# Mutating a nanobody against an HPt domain-containing protein

The target is an HPt domain-containing protein from Achromobacter kerstersii.

Target sequence: MKEKDPLEAGTSPSRPTALALDQDQNMASPDVTALVLPPRPEDRERRHEQRVRMISDLTAADPARIRTLASAFVKANDVDKQQLRRLHDNGDRLALRQLAHRIKGAAQMMGDTQLVAHCTALGAACIDSKASPFTLTRCVHNMEDAMREFGESCERMAQEADGPPP

Starting nanobody, numbered sequentially along the chain: EVQLVESGGGLVQAGGSLRLSCVASGITLSGNVIAWYRQPPGNERDWVATIGIIVTKYADSVKGRFTVSRDNAKNTLYLQMNSLEPEDTATYYCWDIMSNIWGQGTLVTVSS

Folding the sequences together gives this model.
């Protein structure tokens, strides 16, 4: 079939082997660049379910806490997306790296392995003297897409937590 | 207003232990999700651990060595750090995710 099981994140230990797989090691380009391929659409719902499970674990599955926490993530994510664009427009690679690292930590906490990979790729591009401005722009765009999917998951969770229980 | 104040940092030899505190005001810790982060000298902030309502999660690099706990009567979060390594040298911060408030940090230095 497809390969394997990609890694688990958060409460479920996992490792996506690179697909790449074999990589992490032998790459001429950064390992993370190889991991930033567009995510498969058929896995979108699985990624959402993983995010739901992580937020449910943190909130003891309490609908009011889920709504509050998911809403806080939507708000923070919107602010961070705006800052990402501003820092890129200003060419401030150091601040971009710092922002990517902060967002990576939150993504690790939530087990969002896709967002972790894109944050890592952007951070690497910010310090790579051989990375072109075109490469940096692609990393920023890819990270924005990953952040949008994360935000959409959080919006879904907050909306679903508003309804009456089944 | 929400305020978080870290304390307990200091100099410790490799293999040693240290306990950090994060005292909260303006929120009740038992109802919130709080994280520990650290910033090594010259580097960016890295996630260390998060205490949720029921579940606590740890970064792989500290799992088994660090433990988060809380004292609800004192509205205080603790980070117990055992088997410290020089790579654990950093300024440690607590962060309330819902209010997006960070503490000022407490410095931990682990000597070889």
């Amino acid at each position: 079939m497809k390969e394997k099981d990609p890694l688990e994140a958060g409460t479920s230990p996992s490792r996506p082997t690179a697909l790449a797989l074999d990589q992490d090691q032998n790459m001429a380009s950064p390992d993370v660049t190889a991991l930033v391929l567009p995510p498969r659409p058929e896995d979108r719902e699985r990624r959402h379910e993983q995010r739901v499970r992580m937020i449910s674990d943190l909130t003891a599955a309490d609908p009011a806490r889920i709504r509050t926490l998911a809403s806080a993530f939507v708000k923070a994510n919107d602010v961070d997306k705006q800052q990402l664009r501003r820092l890129h427009d200003n060419g401030d690679r150091l601040a971009l790296r710092q922002l990517a690292h902060r967002i990576k930590g939150a993504a690790q906490m939530m087990g969002d392995t896709q967002l972790v990979a894109h944050c890592t790729a952007l951070g690497a591009a910010c310090i790579d003297s051989k990375a072109s401005p075109f490469t940096l722009t692609r990393c920023v765009h890819n990270m924005e897409d990953a952040m949008r999917e994360f935000g959409e998951s959080c919006e879904r969770m907050a909306q679903e937590a508003d309804g009456p229980p089944p | 207003e929400v305020q978080l104040v870290e304390s307990g940092g200091g100099l410790v030899q490799a293999g040693g232990s240290l306990r950090l505190s994060c005292v909260a005001s303006g929120i009740t810790l038992s109802g919130n999700v709080i994280a520990w982060y650290r910033q090594p000298p010259g580097n960016e902030r890295d996630w260390v651990a998060t205490i949720g309502i029921i579940v606590t999660k740890y970064a792989d690099s500290v799992k088994g060595r660090f433990t988060v706990s809380r004292d609800n009567a004192k509205n205080t979060l603790y980070l117990q750090m055992n088997s410290l390594e020089p790579e654990d040298t950093a300024t440690y911060y607590c962060w309330d995710i819902m209010s997006n408030i960070w503490g000022q940090g407490t410095l931990v230095t682990v000597s070889s």

All structures and binding effects described here are computed, not measured.

Candidate 1. Val55→Ile and Lys57→Ser alter the binder's CDR2, where Val55 rests against target Asp57, and Lys57 forms a salt bridge with that aspartate and touches target Met54 and Leu58. The predicted interface is about as good as the starting design's, which is retained. In a shifted pose, Ile55 adds target Leu58, while Ser57 makes no lasting contact. The gain and loss may cancel.

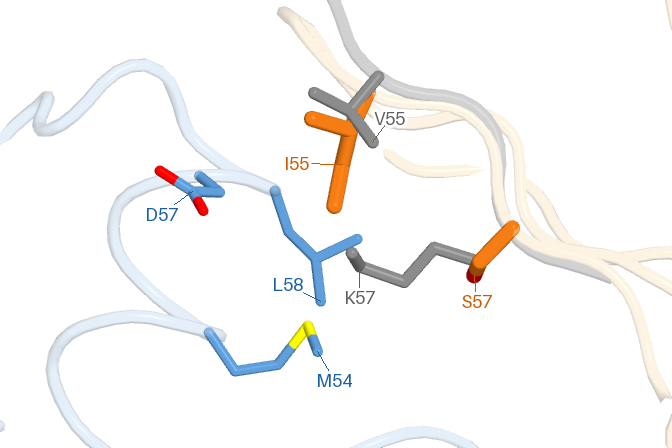
Val55→Ile and Lys57→Ser beside target Met54, Asp57 and Leu58, with old side chains gray, new ones orange and target residues blue. Each close-up shows one of several predicted models, with close polar atoms joined by dashes; the text follows the consensus of the predictions, so the two can differ.

Candidate 2. Val33→Pro in CDR1 and Gly52→Leu in CDR2 replace residues that only graze target Leu58. The binder is predicted to hold the target far more loosely, and both mutations are dropped. No reliable pose emerges. Proline may distort the backbone, or leucine may not fit where glycine did.

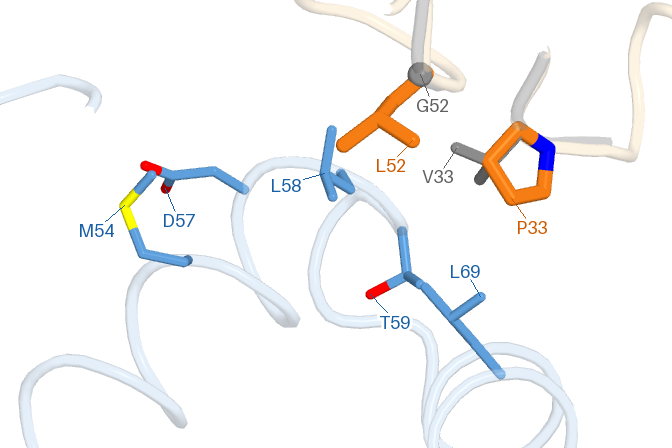
Val33→Pro and Gly52→Leu near target Asp57, Leu58 and Thr59.

Candidate 3. Gly31→Ala changes a CDR1 residue that brushes target Arg65, and Thr50→Arg a CDR2 residue lying against target Met109. The model predicts essentially unaltered binding, so the starting design stays. The pose moves, and Ala31's backbone hydrogen-bonds to target Arg65. Arg50 forms a salt bridge with target Asp57, touches Leu58 and Met109, and bonds to the latter's backbone. Binder Ile53, however, loses its backbone bond to target Leu58 and some packing, which may offset these gains.

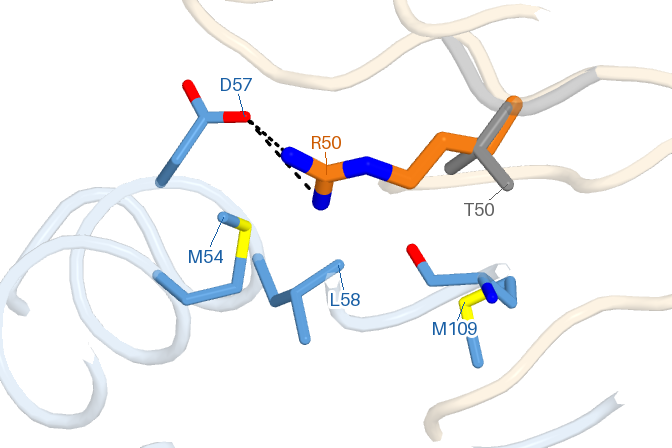
Thr50→Arg with target Met54, Asp57, Leu58 and Met109.

Candidate 4. Gly31→Ser and Gly52→Asn add polar side chains to glycines that skim target Arg65 and Leu58, respectively. This variant is expected to engage the target much less strongly and is discarded. The model cannot place it with confidence. As in candidate 2, position 52 may lack room for a side chain.

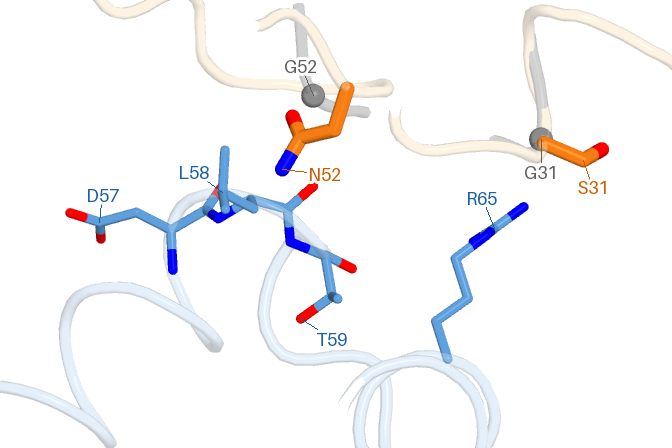
Gly31→Ser and Gly52→Asn near target Leu58 and Arg65.

Candidate 5. Ile53→Val and Ile54→Arg change neighbors in CDR2. Ile53 shares a backbone hydrogen bond with target Leu58 and packs against Thr59, Ala60 and Arg65, while Ile54 touches target Ala60. The predicted interface improves, making this the best design so far. Both new residues keep their predecessors' partners, so the contacts do not explain the gain.

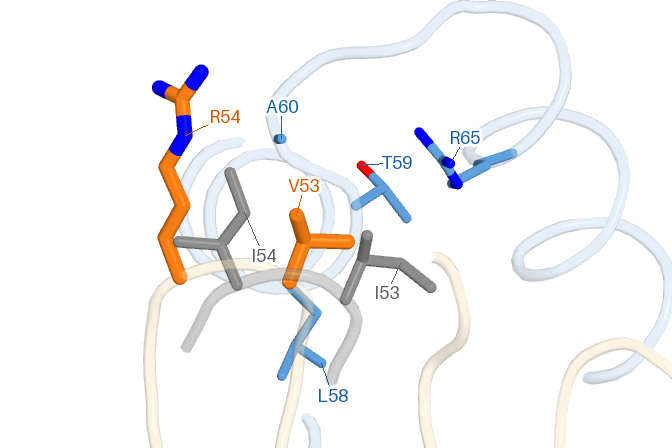
Ile53→Val and Ile54→Arg with target Leu58, Thr59, Ala60 and Arg65.

Candidate 6. Thr50→Ser trims a residue touching target Met109, and Ile97→Phe enlarges a CDR3 residue set against target Leu69 and Met109. The modelled hold is far looser than that of candidate 5, which stays. No dependable pose is found. Removing a methyl group and adding a rigid ring could each spoil the fit around the methionine.

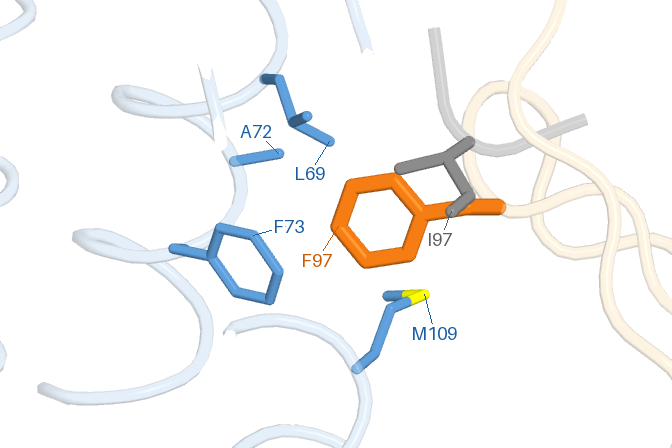
Ile97→Phe with target Leu69, Ala72, Phe73 and Met109.

Candidate 7. Val55→Ile is now paired with Lys57→Arg. In the best design so far, Val55 contacts target Asp57 and Leu58, and Lys57 only target Met54. The model predicts greatly improved binding, and both mutations are carried forward. The pose shifts, with Ile55 keeping the same partners. Arg57 retains target Met54 and hydrogen-bonds to the backbone of Gln108 and Met109, while binder Val53 and Arg54 also gain contacts. Arginine's guanidinium group can donate to several carbonyl oxygens at once, a plausible source of the gain, though neither mutation is tested alone.

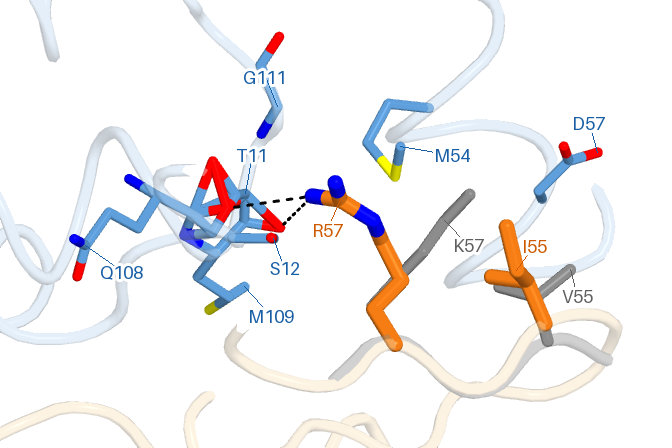
Lys57→Arg and Val55→Ile with target Met54, Asp57, Gln108 and Met109.

Candidate 8. Gly52→Met and Tyr58→Ser alter CDR2, where the glycine lightly touches target Leu58 and the tyrosine has no persistent target contact. Predicted engagement is far weaker, so candidate 7 stands. There is no credible pose to inspect. Crowding at position 52 is again plausible, although the tyrosine may also support the binder's fold.

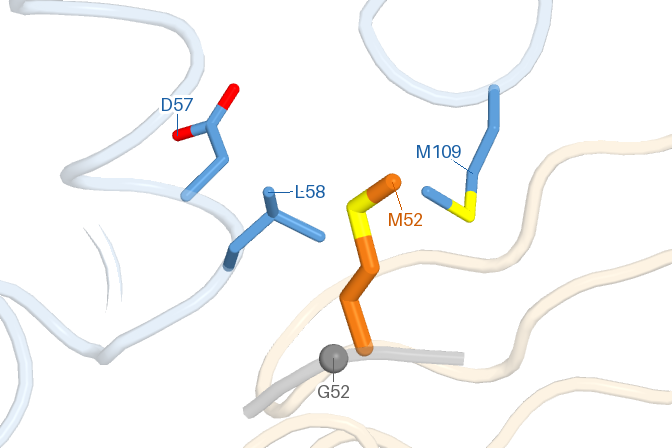
Gly52→Met near target Asp57, Leu58 and Met109.

Candidate 9. Ile34→Leu changes a CDR1 residue with no regular target partner, and Thr50→Ile changes one touching target Met109. The predicted interface is better, and this becomes the best design so far. Leu34 also makes no stable contact, but Ile50 spans target Leu58 and Met109, and binder Ile55 gains target Met54. A larger nonpolar side chain probably suits this hydrophobic patch, though Leu34 could help indirectly.

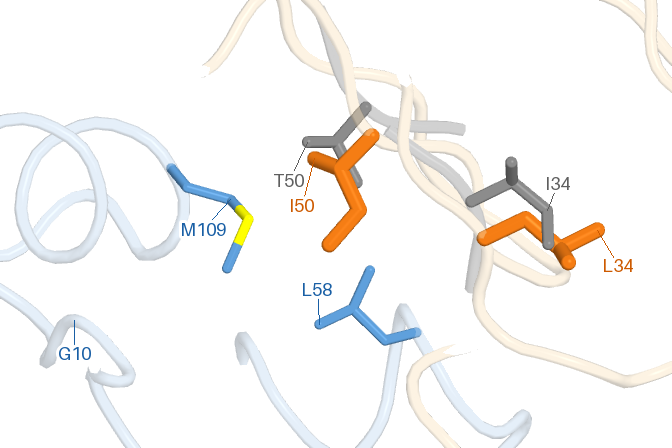
Thr50→Ile and Ile34→Leu, shown with target Leu58 and Met109.

Candidate 10. Gly31→Ile and Arg57→Leu replace a glycine whose backbone bonds to target Arg65 and the arginine that touches target Met54 and bonds to the Gln108 and Met109 backbone. The binder is expected to hold on much more loosely, and candidate 9 is kept. Ile31 preserves the backbone bond in a shifted pose, but Leu57 only grazes target Gln108, and binder Ile50 loses target Leu58. Leucine's side chain cannot donate hydrogen bonds, which likely accounts for much of the loss.

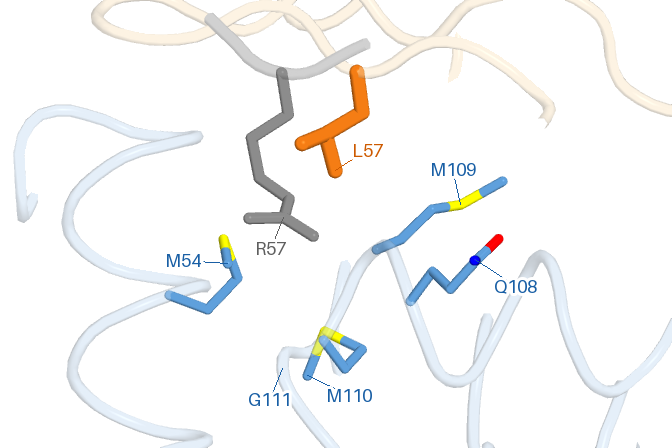
Arg57→Leu with target Met54, Gln108 and Met109.

Candidate 11. Gly52→Ser adds a side chain just beside target Leu58, and Trp95→Phe shrinks a CDR3 residue resting on target Leu7. The model predicts severely impaired binding, and neither is adopted. Ser52 touches target Leu58 and bonds to its backbone, but the pose shifts: binder Val53 loses its own backbone bond there, and Val33 its packing. Phe95 also loses target Leu7. The new hydrogen bond seems to cost more than it brings.

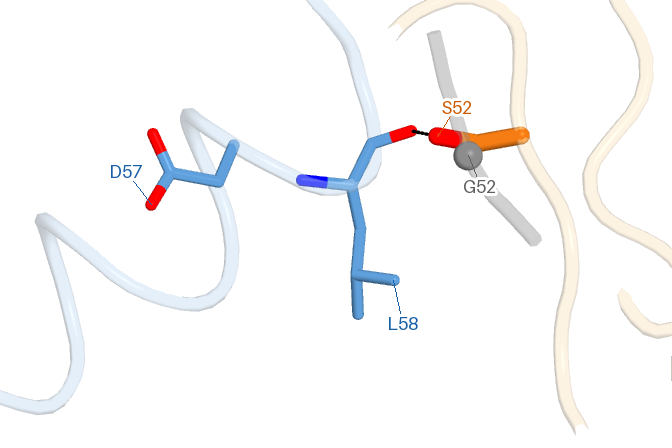
Gly52→Ser with target Asp57 and Leu58.

Candidate 12. Ile50→Asp and Arg57→Asp put acids in place of the residue spanning target Leu58 and Met109 and the one bonded to the Gln108 and Met109 backbone. Engagement is predicted to be far weaker, and both are rejected. No convincing pose results. Carboxylates are costly to bury against nonpolar side chains and cannot donate hydrogen bonds to carbonyls.

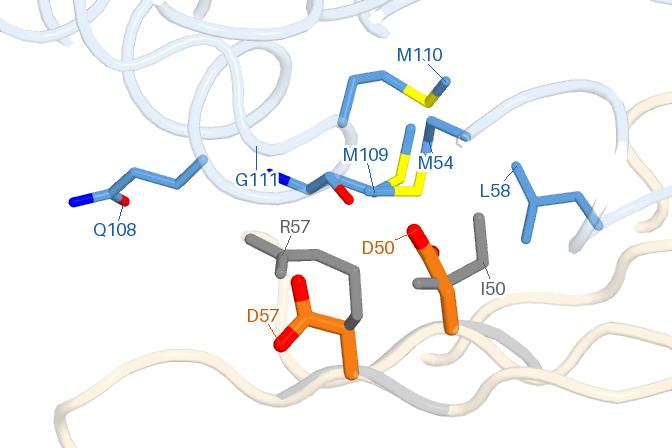
Ile50→Asp and Arg57→Asp near target Leu58, Gln108 and Met109.

Candidate 13. Ile50→Gln and Gly52→Ser add polar groups at two positions next to target Leu58, the first also contacting Met109. The predicted interface is far worse, leaving candidate 9 in place. The binder finds no trustworthy pose. Serine may disturb CDR2 as suspected in candidate 11, with the loss of isoleucine's packing compounding it.

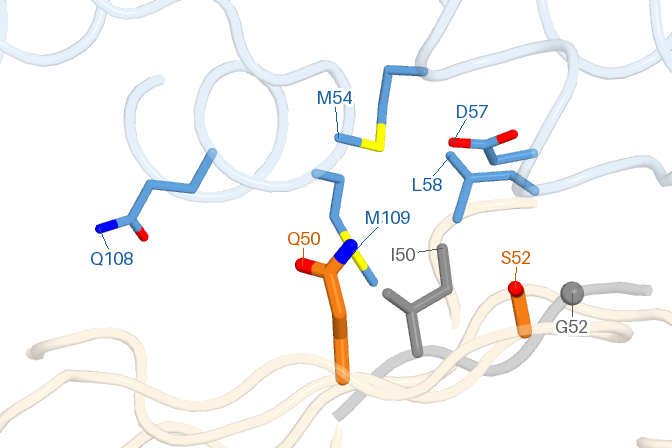
Ile50→Gln and Gly52→Ser near target Leu58 and Met109.

Candidate 14. Ile50→Val shortens the side chain on target Leu58 and Met109, and Arg57→Tyr replaces the donor to the target's Gln108 and Met109 backbone. The computed hold is much looser, so both are set aside. Val50 keeps both partners, while Tyr57 packs against target Met54 and Leu58 and hydrogen-bonds to Asp57. The pose shifts, and binder Arg54 loses its contacts with target Asp57 and Ala60. Tyrosine's bond apparently cannot substitute for arginine's.

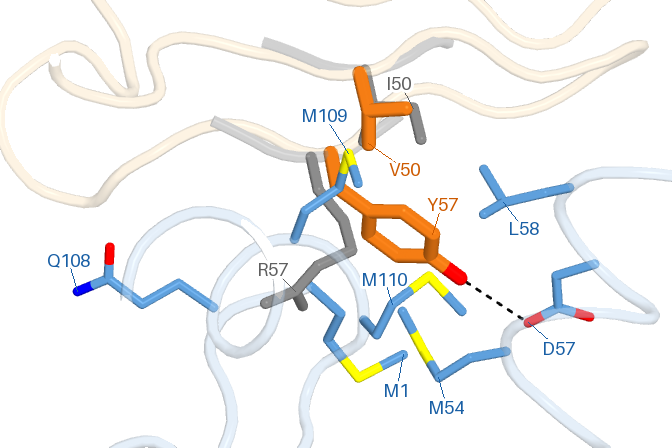
Arg57→Tyr and Ile50→Val with target Met54, Asp57, Leu58 and Met109.

Candidate 15. Gly52→Asp and Arg57→Leu change the glycine bordering target Leu58 and the arginine reaching target Met54, Gln108 and Met109. The model predicts greatly impaired binding, and the pair is dropped. With no reliable pose, the cause is uncertain, but crowding at position 52 and lost hydrogen bonds at 57 fit the earlier candidates.

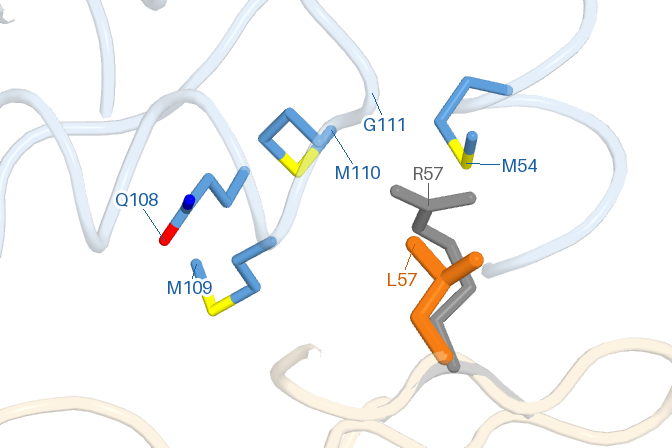
Arg57→Leu near target Met54, Gln108 and Met109.

Candidate 16. Gly31→Asp and Gly52→Phe replace the glycines that bond to target Arg65 and brush target Leu58. Far weaker engagement is expected, and candidate 9 remains. The model settles on no clear pose. Since position 31 accepts alanine in candidate 3, the ring at 52 is the stronger suspect, although aspartate may contribute.

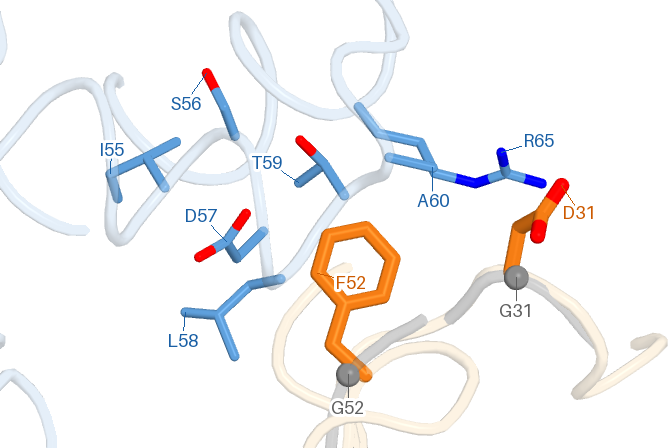
Gly31→Asp and Gly52→Phe near target Leu58, Thr59 and Arg65.

Candidate 17. Ile50→Thr restores the original residue at the target's Leu58 and Met109 patch. Arg54→Gly strips a residue that packs against target Asp57 and Ala60 and shares a backbone bond with Asp57. The predicted interface is far worse, and neither mutation is kept. Thr50 reaches only target Met109, Gly54 scarcely meets target Asp57, and binder Ile55 loses target Met54. Despite gains elsewhere, reduced packing and a more flexible CDR2 probably explain the decline.

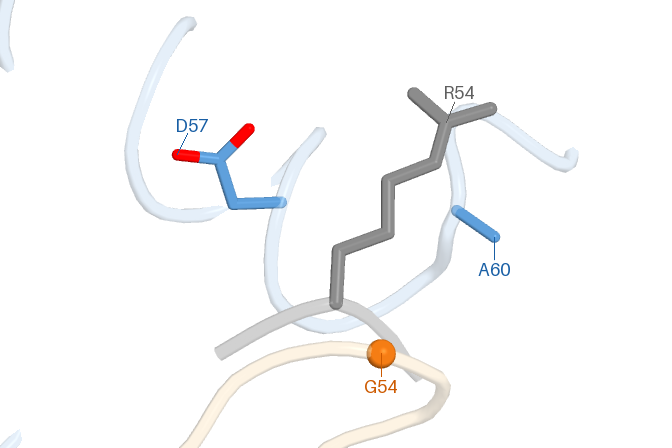
Arg54→Gly with target Asp57 and Ala60.

The best design overall is candidate 9, carrying Ile34→Leu, Thr50→Ile, Ile53→Val, Ile54→Arg, Val55→Ile and Lys57→Arg. Its modelled interface is confident, and its predicted binding is far better than the starting design's.

Final sequence: EVQLVESGGGLVQAGGSLRLSCVASGITLSGNVLAWYRQPPGNERDWVAIIGVRITRYADSVKGRFTVSRDNAKNTLYLQMNSLEPEDTATYYCWDIMSNIWGQGTLVTVSS

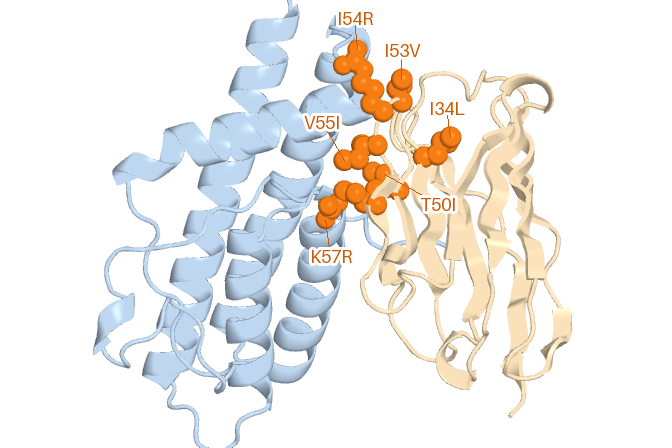
The final complex, with the target pale blue, the binder pale orange and side chains that differ from the start as orange spheres.

Against this target, the predictions favor a CDR2 that covers target Leu58 and Met109 with nonpolar side chains and bonds to the nearby backbone. Binder position 50 does best with isoleucine, and 57 with arginine, which reaches the backbone of target Gln108 and Met109. Val53 and Arg54 pair their backbones with target Leu58 and Asp57, while Ile55 adds hydrophobic packing. Around this core, binder Trp47 lies on target Gly105, Gln108 and Met109, Ile97 and Met98 on target Leu69, and Trp95 on target Leu7.

The predictions argue against any side chain at binder position 52, since every candidate lacking that glycine fares far worse. They also disfavor serine, aspartate or glutamine at 50, leucine, aspartate or tyrosine at 57, and glycine at 54. Because every candidate carries two mutations, these preferences are inferences from pairs.